Side-chain changes in a nanobody against a DUF4440 protein

The target was a DUF4440 domain-containing protein from Bacilli, possibly a single domain of it.

Target sequence: MNNIKEVLNGYFVAWNEGFISKNGDGIRGYMSKSFVGYWAHSSIDHPEPYYYDYDLNSVLNQMNNAEKSFEVVTITERKNGEEYIISGRETNEINGEPYAAQCMFVWRKEDGEWKLLREYIELER

Starting nanobody, numbered sequentially along the chain: QVQLVETGGGLVQAGGSLRLSCAASGRTLYDYTSAWFRQAPGTEREFVALIKFPPKKYYADSVKGRFVISRDNDKNMAYLQMNSLKSEDTAIYYCGATEKGTDEDLRRPEAYDYWGQGTQVTVSS

Predicted complex (target, then binder):
Amino acid sequence: MNNIKEVLNGYFVAWNEGFISKNGDGIRGYMSKSFVGYWAHSSIDHPEPYYYDYDLNSVLNQMNNAEKSFEVVTITERKNGEEYIISGRETNEINGEPYAAQCMFVWRKEDGEWKLLREYIELER
Amino acid sequence: QVQLVETGGGLVQAGGSLRLSCAASGRTLYDYTSAWFRQAPGTEREFVALIKFPPKKYYADSVKGRFVISRDNDKNMAYLQMNSLKSEDTAIYYCGATEKGTDEDLRRPEAYDYWGQGTQVTVSS
Repeated sequence: MNNIKEVLNGYFVAWNEGFISKNGDGIRGYMSKSFVGYWAHSSIDHPEPYYYDYDLNSVLNQMNNAEKSFEVVTITERKNGEEYIISGRETNEINGEPYAAQCMFVWRKEDGEWKLLREYIELER
Repeated sequence: QVQLVETGGGLVQAGGSLRLSCAASGRTLYDYTSAWFRQAPGTEREFVALIKFPPKKYYADSVKGRFVISRDNDKNMAYLQMNSLKSEDTAIYYCGATEKGTDEDLRRPEAYDYWGQGTQVTVSS
């Protein structure tokens, strides 16, 4: 439980460092090679998946004055502590304006390291 | 209502560069697809490039490697950097925006809800 919270905090630190450096390598280091993500909002019925190799640098370059934060709502331990399902609210503050999303993450232990396996992000609108 | 205004067009010699800008007002482009289309006399609007979240960029085959699309969500601006310009790039360039559509649909002008008035690019040989 506490170890996964530290991993999660490190992931968001990596995002915030990436917004400054415009280099997504720190973020990708947290991702499973089997990663699948979905991003949606009320006008998207069928979000298309994105994978381990998605263009993180493009995301970072779209936001010059941004900060990402996350508020945990639930943490559910699975597979005898080898997997966690985390739900919460992610906020991207862009030039002082907050854009919040409902999020679910799946984190899995792979070769002794915690990796982000799945994310589902739905922008609040 | 989203309003889009293109700037940066002009006359340039073949081999030269131009940067087009698309200023958005009314709403942020954060959760929109931004795209550039172009239209030469006697033709229909043709797809040039798009940028969306989740982080995908697509280019028409005729401009791959020469044009770079980008977006600055802090300033609510989309950009098209056009390098190695050719006479066949001469057209009116239009900025479009929409909050929905599949990746295939987004290459078609019918997918876009908002358009600017266009900016002329003329490439002399």

All structures and binding outcomes described here were predicted by computer, and none was measured.

Trial 1 changed the binder at Y58K in CDR2 and T102D in CDR3. Y58 had no steady contact with the target, and T102 only grazed the target's E48. The pair was predicted to be beneficial and became the running best. K58 also lacked a steady contact, while D102 lay against E48 and hydrogen-bonded to its backbone. That bond may have outweighed the repulsion between the acids, but the trial could not separate the two changes.

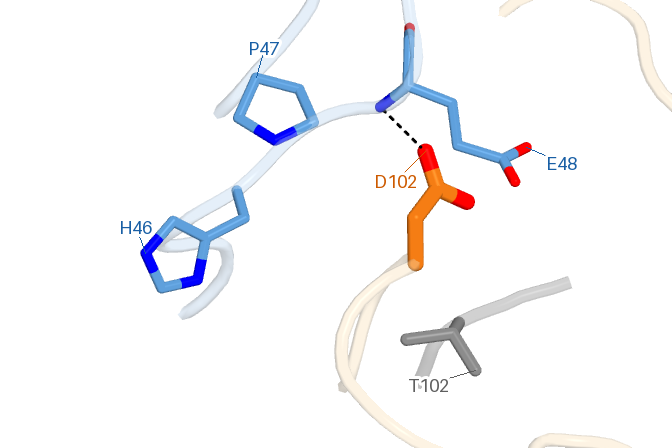
T102D near target H46, P47 and E48, with the old side chain gray, the new one orange and target residues blue. Dashes in these pictures mark polar contacts in a single prediction; the text counts only contacts that most of the models share.

Trial 2 made G101L in CDR3, where the glycine had brushed the target's S43 and I44. The variant was a poorer predicted binder. Leucine packed against I44, but binder D31 and D102 lost their hydrogen bonds to target H41 and E48. A bulky side chain may have shifted the neighboring loops.

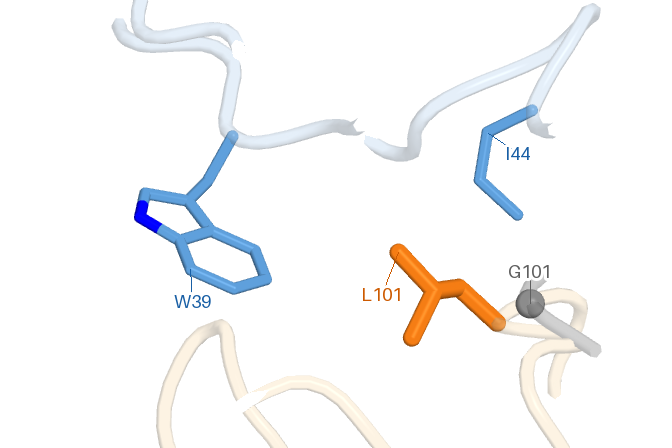
G101L with target W39 and I44.

Trial 3 combined F53R in CDR2 with G101F. F53 had rested on the target's W39, V59 and M63, while G101 had made little contact. The result was inferior by the score. F101 reached W39 and I44, but R53 kept only W39 and came near the target's positively charged K68. Charge in a hydrophobic patch and bulk at 101 were both plausible costs.

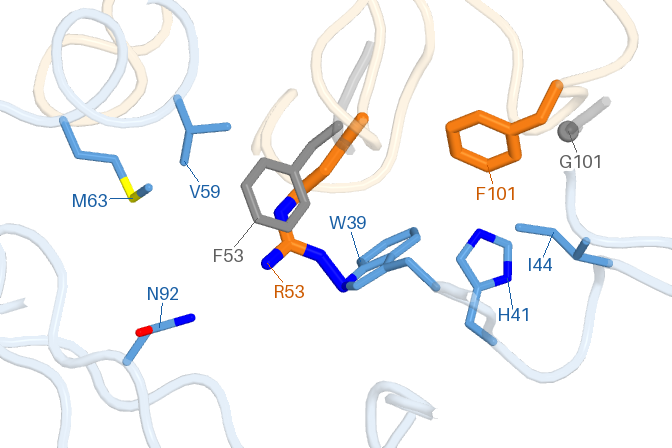
F53R and G101F among target W39, H41, I44, V59, M63 and N92.

Trial 4 made Y30F in CDR1. The tyrosine had packed against target M63, I94, Y99 and L123 and hydrogen-bonded to N92. The change was predicted to be deleterious. Phenylalanine kept the packing except at M63 but, lacking a hydroxyl, could not bond to N92, which probably mattered. Binder D102 also lost its hold on target E48.

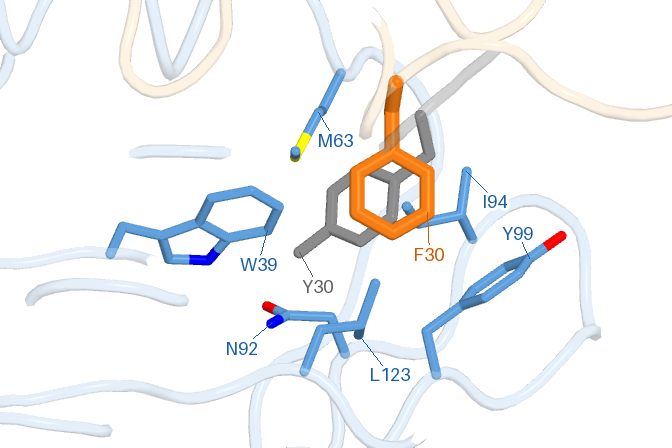
Y30F with target W39, M63, N92, I94, Y99 and L123.

Trial 5 made D31P in CDR1. The aspartate had formed a salt bridge with target R125, packed on L123 and bonded through its backbone to H41. The change was predicted to be neutral and was not kept. Proline retained only the L123 contact, suggesting that the polar interactions brought little net gain.

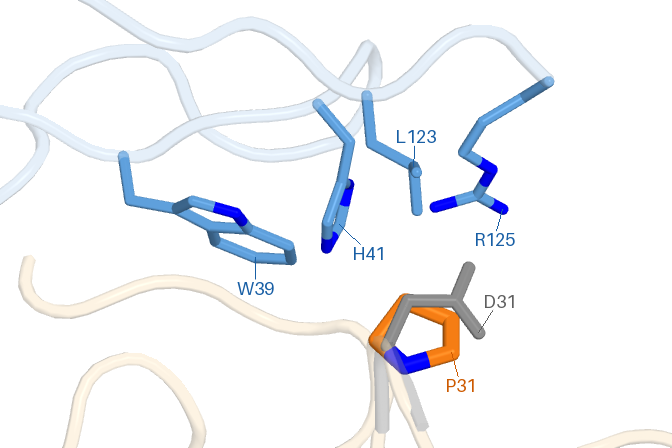
D31P beside target W39, H41, L123 and R125.

Trial 6 made Y30K, replacing the ring that lay in the target's hydrophobic pocket and bonded to N92. This variant was a far poorer predicted binder. It could not be placed reliably on the target, so its contacts were unknown. Burying a charge among nonpolar side chains is costly and may explain the result.

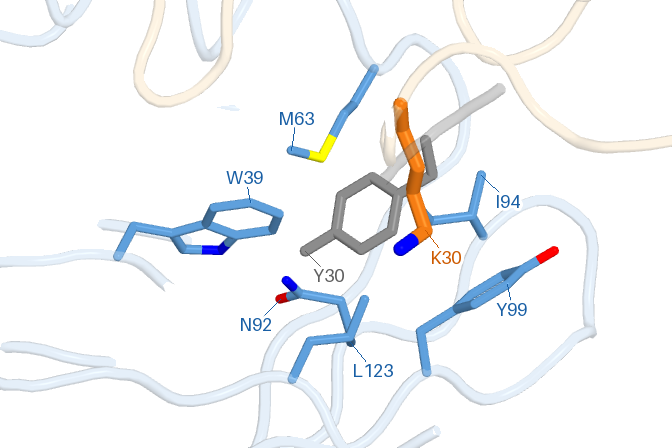
Y30K and target residues W39, M63, N92, I94, Y99 and L123.

Trial 7 made Y30H at the same tyrosine, with its pocket contacts and N92 bond. It was inferior by the score. Histidine touched target I94 and Y99 but lost M63, L123 and N92. Although aromatic and able to hydrogen-bond, it was probably too short to do tyrosine's job.

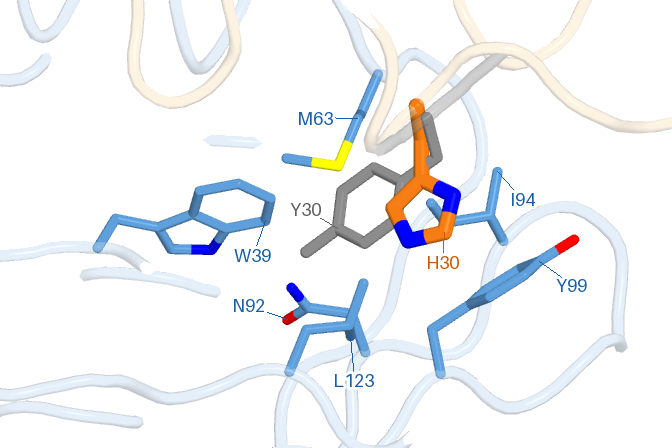
Y30H among target W39, M63, N92, I94, Y99 and L123.

Trial 8 made P55A in CDR2, where the proline had lain against target Y54, D55, S58 and V59. The variant was a better predicted binder and became the running best. Alanine touched only Y54, but the binder's adjacent P54 gained a backbone hydrogen bond to target Q62. Removing one of two consecutive prolines may have let the loop settle more favorably.

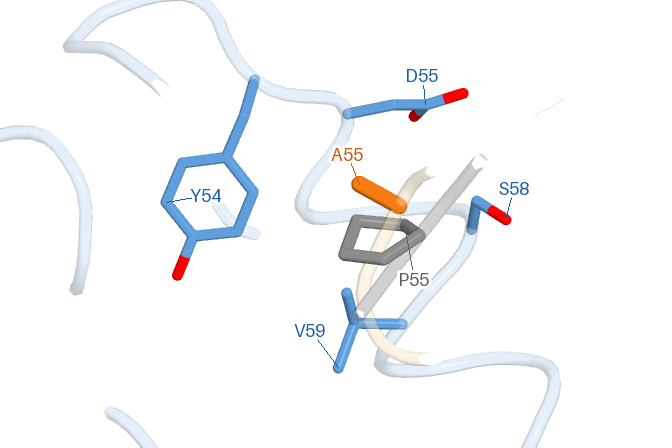
P55A with target Y54, D55, S58 and V59.

Trial 9 paired D31T with P54A. D31 had contacted target H41, L123 and R125, while P54 had packed on W39 and Y50 and bonded to Q62. The pair was predicted to be strongly deleterious. T31 kept only L123, A54 kept only W39, and binder Y30 lost some packing. Since D31P had shed similar contacts harmlessly, losing the proline was the likelier cause, though threonine could have contributed.

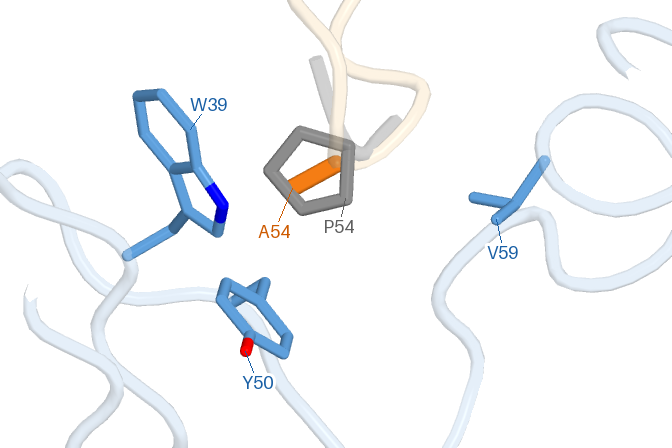
P54A beside target W39, Y50 and V59.

Trial 10 made K58Y, restoring the starting residue where lysine had no steady target contact. The reversal was inferior by the score. Tyrosine hydrogen-bonded to target E48, but binder Y30 and P54 lost their packing on W39, and A55 left target Y54. This supported lysine in this background, perhaps because a positive charge suited the vicinity of E48.

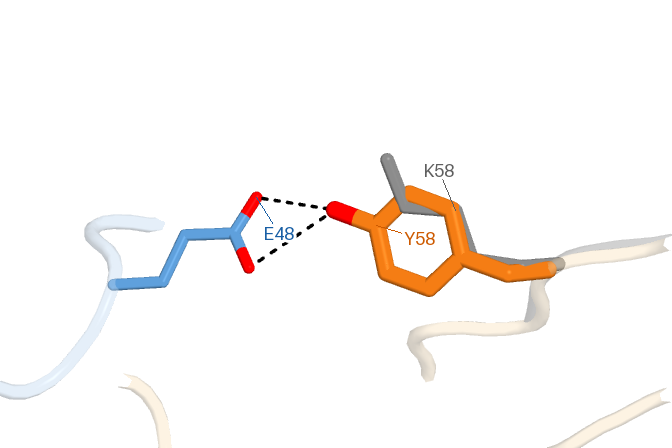
K58Y with target E48.

Trial 11 made T28S in CDR1, where threonine had packed on the target's Y99. The score was essentially unchanged, and the running best stayed as it was. Serine made the same contact, so threonine's methyl group appeared dispensable.

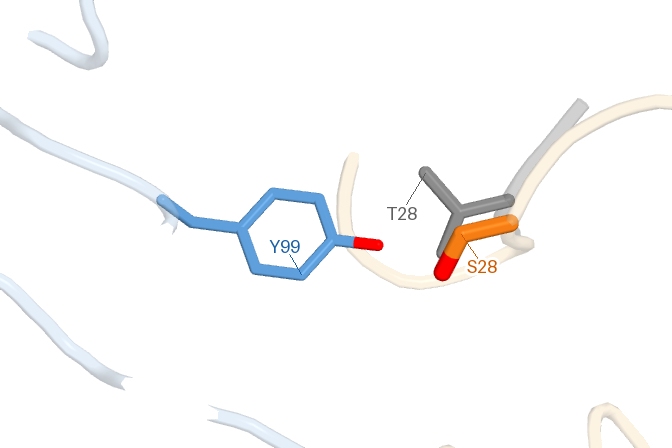
T28S beside target Y99.

Trial 12 combined F53V with E99S in CDR3. F53 had covered target W39, V59 and M63, and E99 had a hydrogen bond to S43 and a salt bridge with R125. The variant was a much poorer predicted binder. Valine reached only W39, and serine made just a backbone bond to H41. Reduced hydrophobic coverage, the missing salt bridge or both could have been responsible.

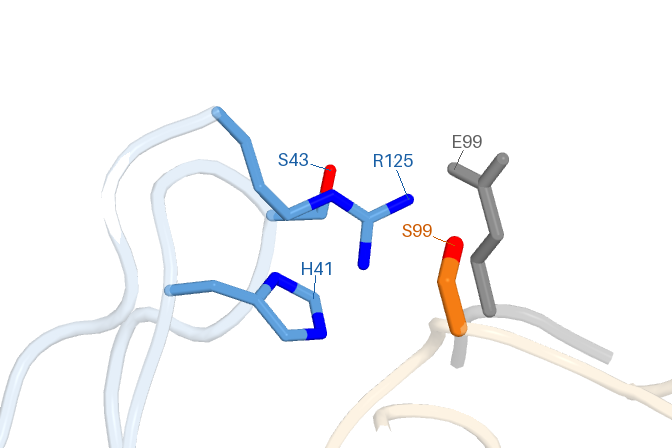
E99S with target H41, S43 and R125.

Trial 13 made T28M and D102W. T28 had touched target Y99, and D102 had packed on E48 and bonded to its backbone. Together they were predicted to be deleterious. Neither new residue held a steady contact, suggesting that these larger side chains found nowhere to nestle, although their separate costs were unknown.

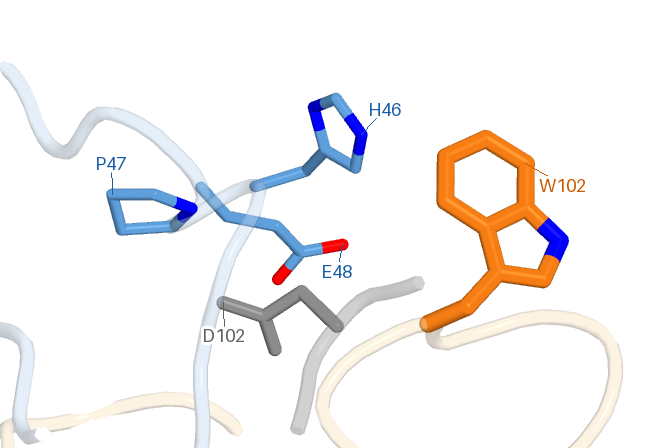
D102W near target H46, P47 and E48.

Trial 14 made Y30F in the design carrying A55. Here the tyrosine had packed on target W39, I94, Y99 and L123 and bonded to N92. The variant was inferior by the score. Phenylalanine preserved all of that packing and lost the bond, which pointed more clearly than trial 4 to the value of the hydroxyl.

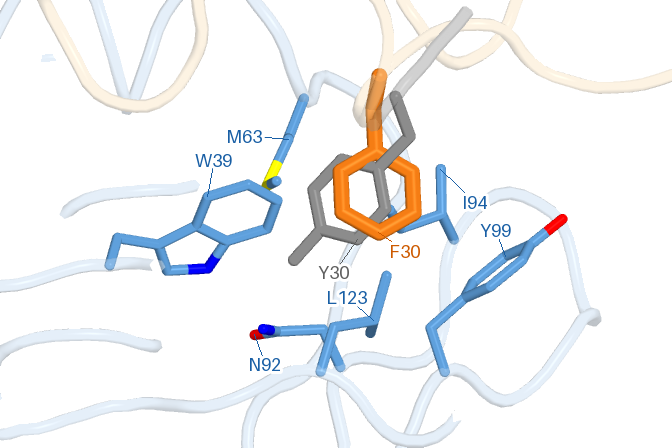
Y30F surrounded by target W39, M63, N92, I94, Y99 and L123.

Trial 15 combined Y30E with F53M. Both rings had touched target W39, with Y30 also filling the pocket by N92 and F53 reaching V59 and M63. The pair was predicted to be strongly deleterious. No trustworthy binding arrangement emerged. As with Y30K, a charge in the pocket was a likely cause, but methionine's share could not be judged.

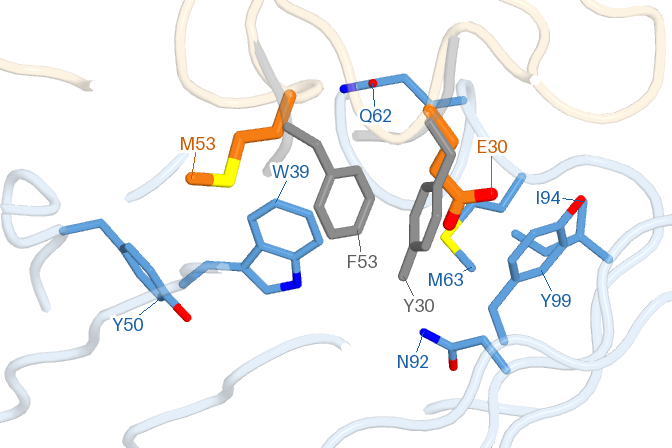
Y30E and F53M laid onto the earlier design's pose, with target W39, Y50, Q62, M63, N92, I94 and Y99.

Trial 16 paired A55E with E99S. A55 had touched target Y54, and E99 had engaged S43 and R125. The variant was far inferior by the score. E55 still packed on Y54, while S99 only skimmed H41, S43 and R125. A second large drop involving E99S suggested that the glutamate mattered, though it was never changed alone, and an acid near target D55 may also have hurt.

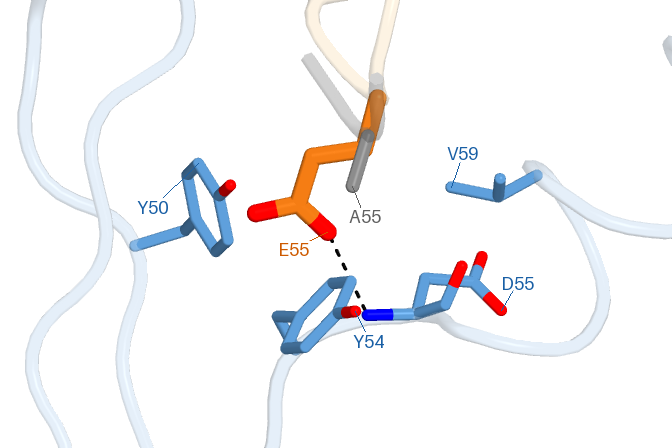
A55E with target Y50, Y54, D55 and V59.

Trial 17 combined T28S with D31G. T28 had packed on target Y99, and D31 had contacted H41, L123 and R125, including the salt bridge. The pair was predicted to be beneficial and became the running best. S28 added a hydrogen bond to Y99, while G31 made only glancing contacts. Because T28S alone had been neutral, the gain seemed to need the glycine, whose flexibility may have helped CDR1 position the serine.

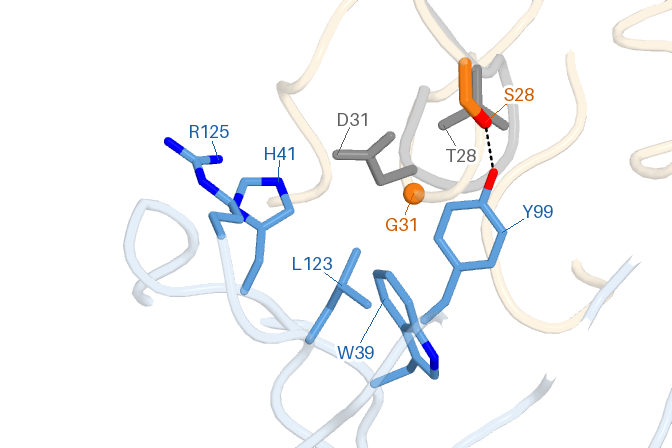
D31G and T28S with target W39, H41, Y99, L123 and R125.

Trial 18 made Y30L, replacing a tyrosine that bonded to target N92 and packed on I94, Y99 and L123. The variant was a poorer predicted binder. Leucine touched only Y99, binder S28 lost its hydrogen bond, and binder K52 and K58 lost salt bridges to target E48. Hydrophobicity alone apparently could not replace tyrosine's reach and hydroxyl.

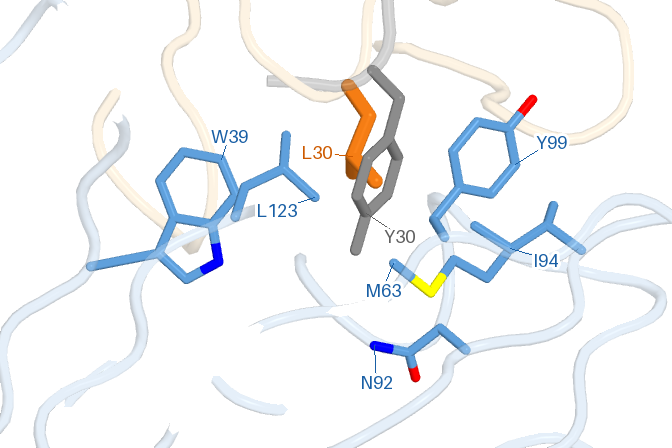
Y30L among target W39, M63, N92, I94, Y99 and L123.

The best design overall came from trial 17 and carried T28S, D31G, P55A, Y58K and T102D. It was a far better predicted binder than the start, with a confidently modelled interface.

Final sequence: QVQLVETGGGLVQAGGSLRLSCAASGRSLYGYTSAWFRQAPGTEREFVALIKFPAKKKYADSVKGRFVISRDNDKNMAYLQMNSLKSEDTAIYYCGATEKGDDEDLRRPEAYDYWGQGTQVTVSS

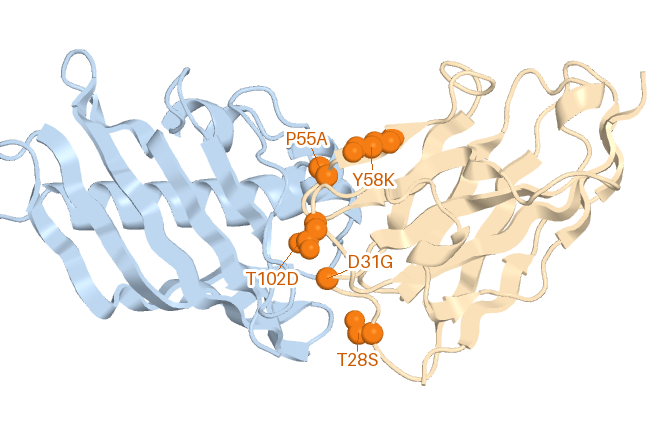
The final complex, with the target pale blue, the binder pale orange and side chains that differ from the start as orange spheres.

Against this target, the predictions favored above all a tyrosine at binder position 30, packing on target I94, Y99 and L123 and bonding to N92. Around it, they favored serine at 28 together with glycine at 31. In CDR2, they favored alanine at 55 and, on the evidence of combined changes only, phenylalanine at 53 and proline at 54 against the target's W39.

The favored charges complemented the target. Binder K52 and K58 paired with E48 in the final model, and binder E99 paired with R125. Binder D102 bonded to the target's backbone, finally at D45 and H46. Framework residues R71 to D74 hydrogen-bonded to target Q62, N64, N65 and N95, but were never varied, so their importance was untested.

The predictions disfavored every replacement tried at binder position 30, especially charged ones, as well as bulk at 101 and combinations that removed F53, P54, E99 or D102. They did not simply reward added contact, since smaller residues at 31 and 55 touched less of the target and still belonged to the best design.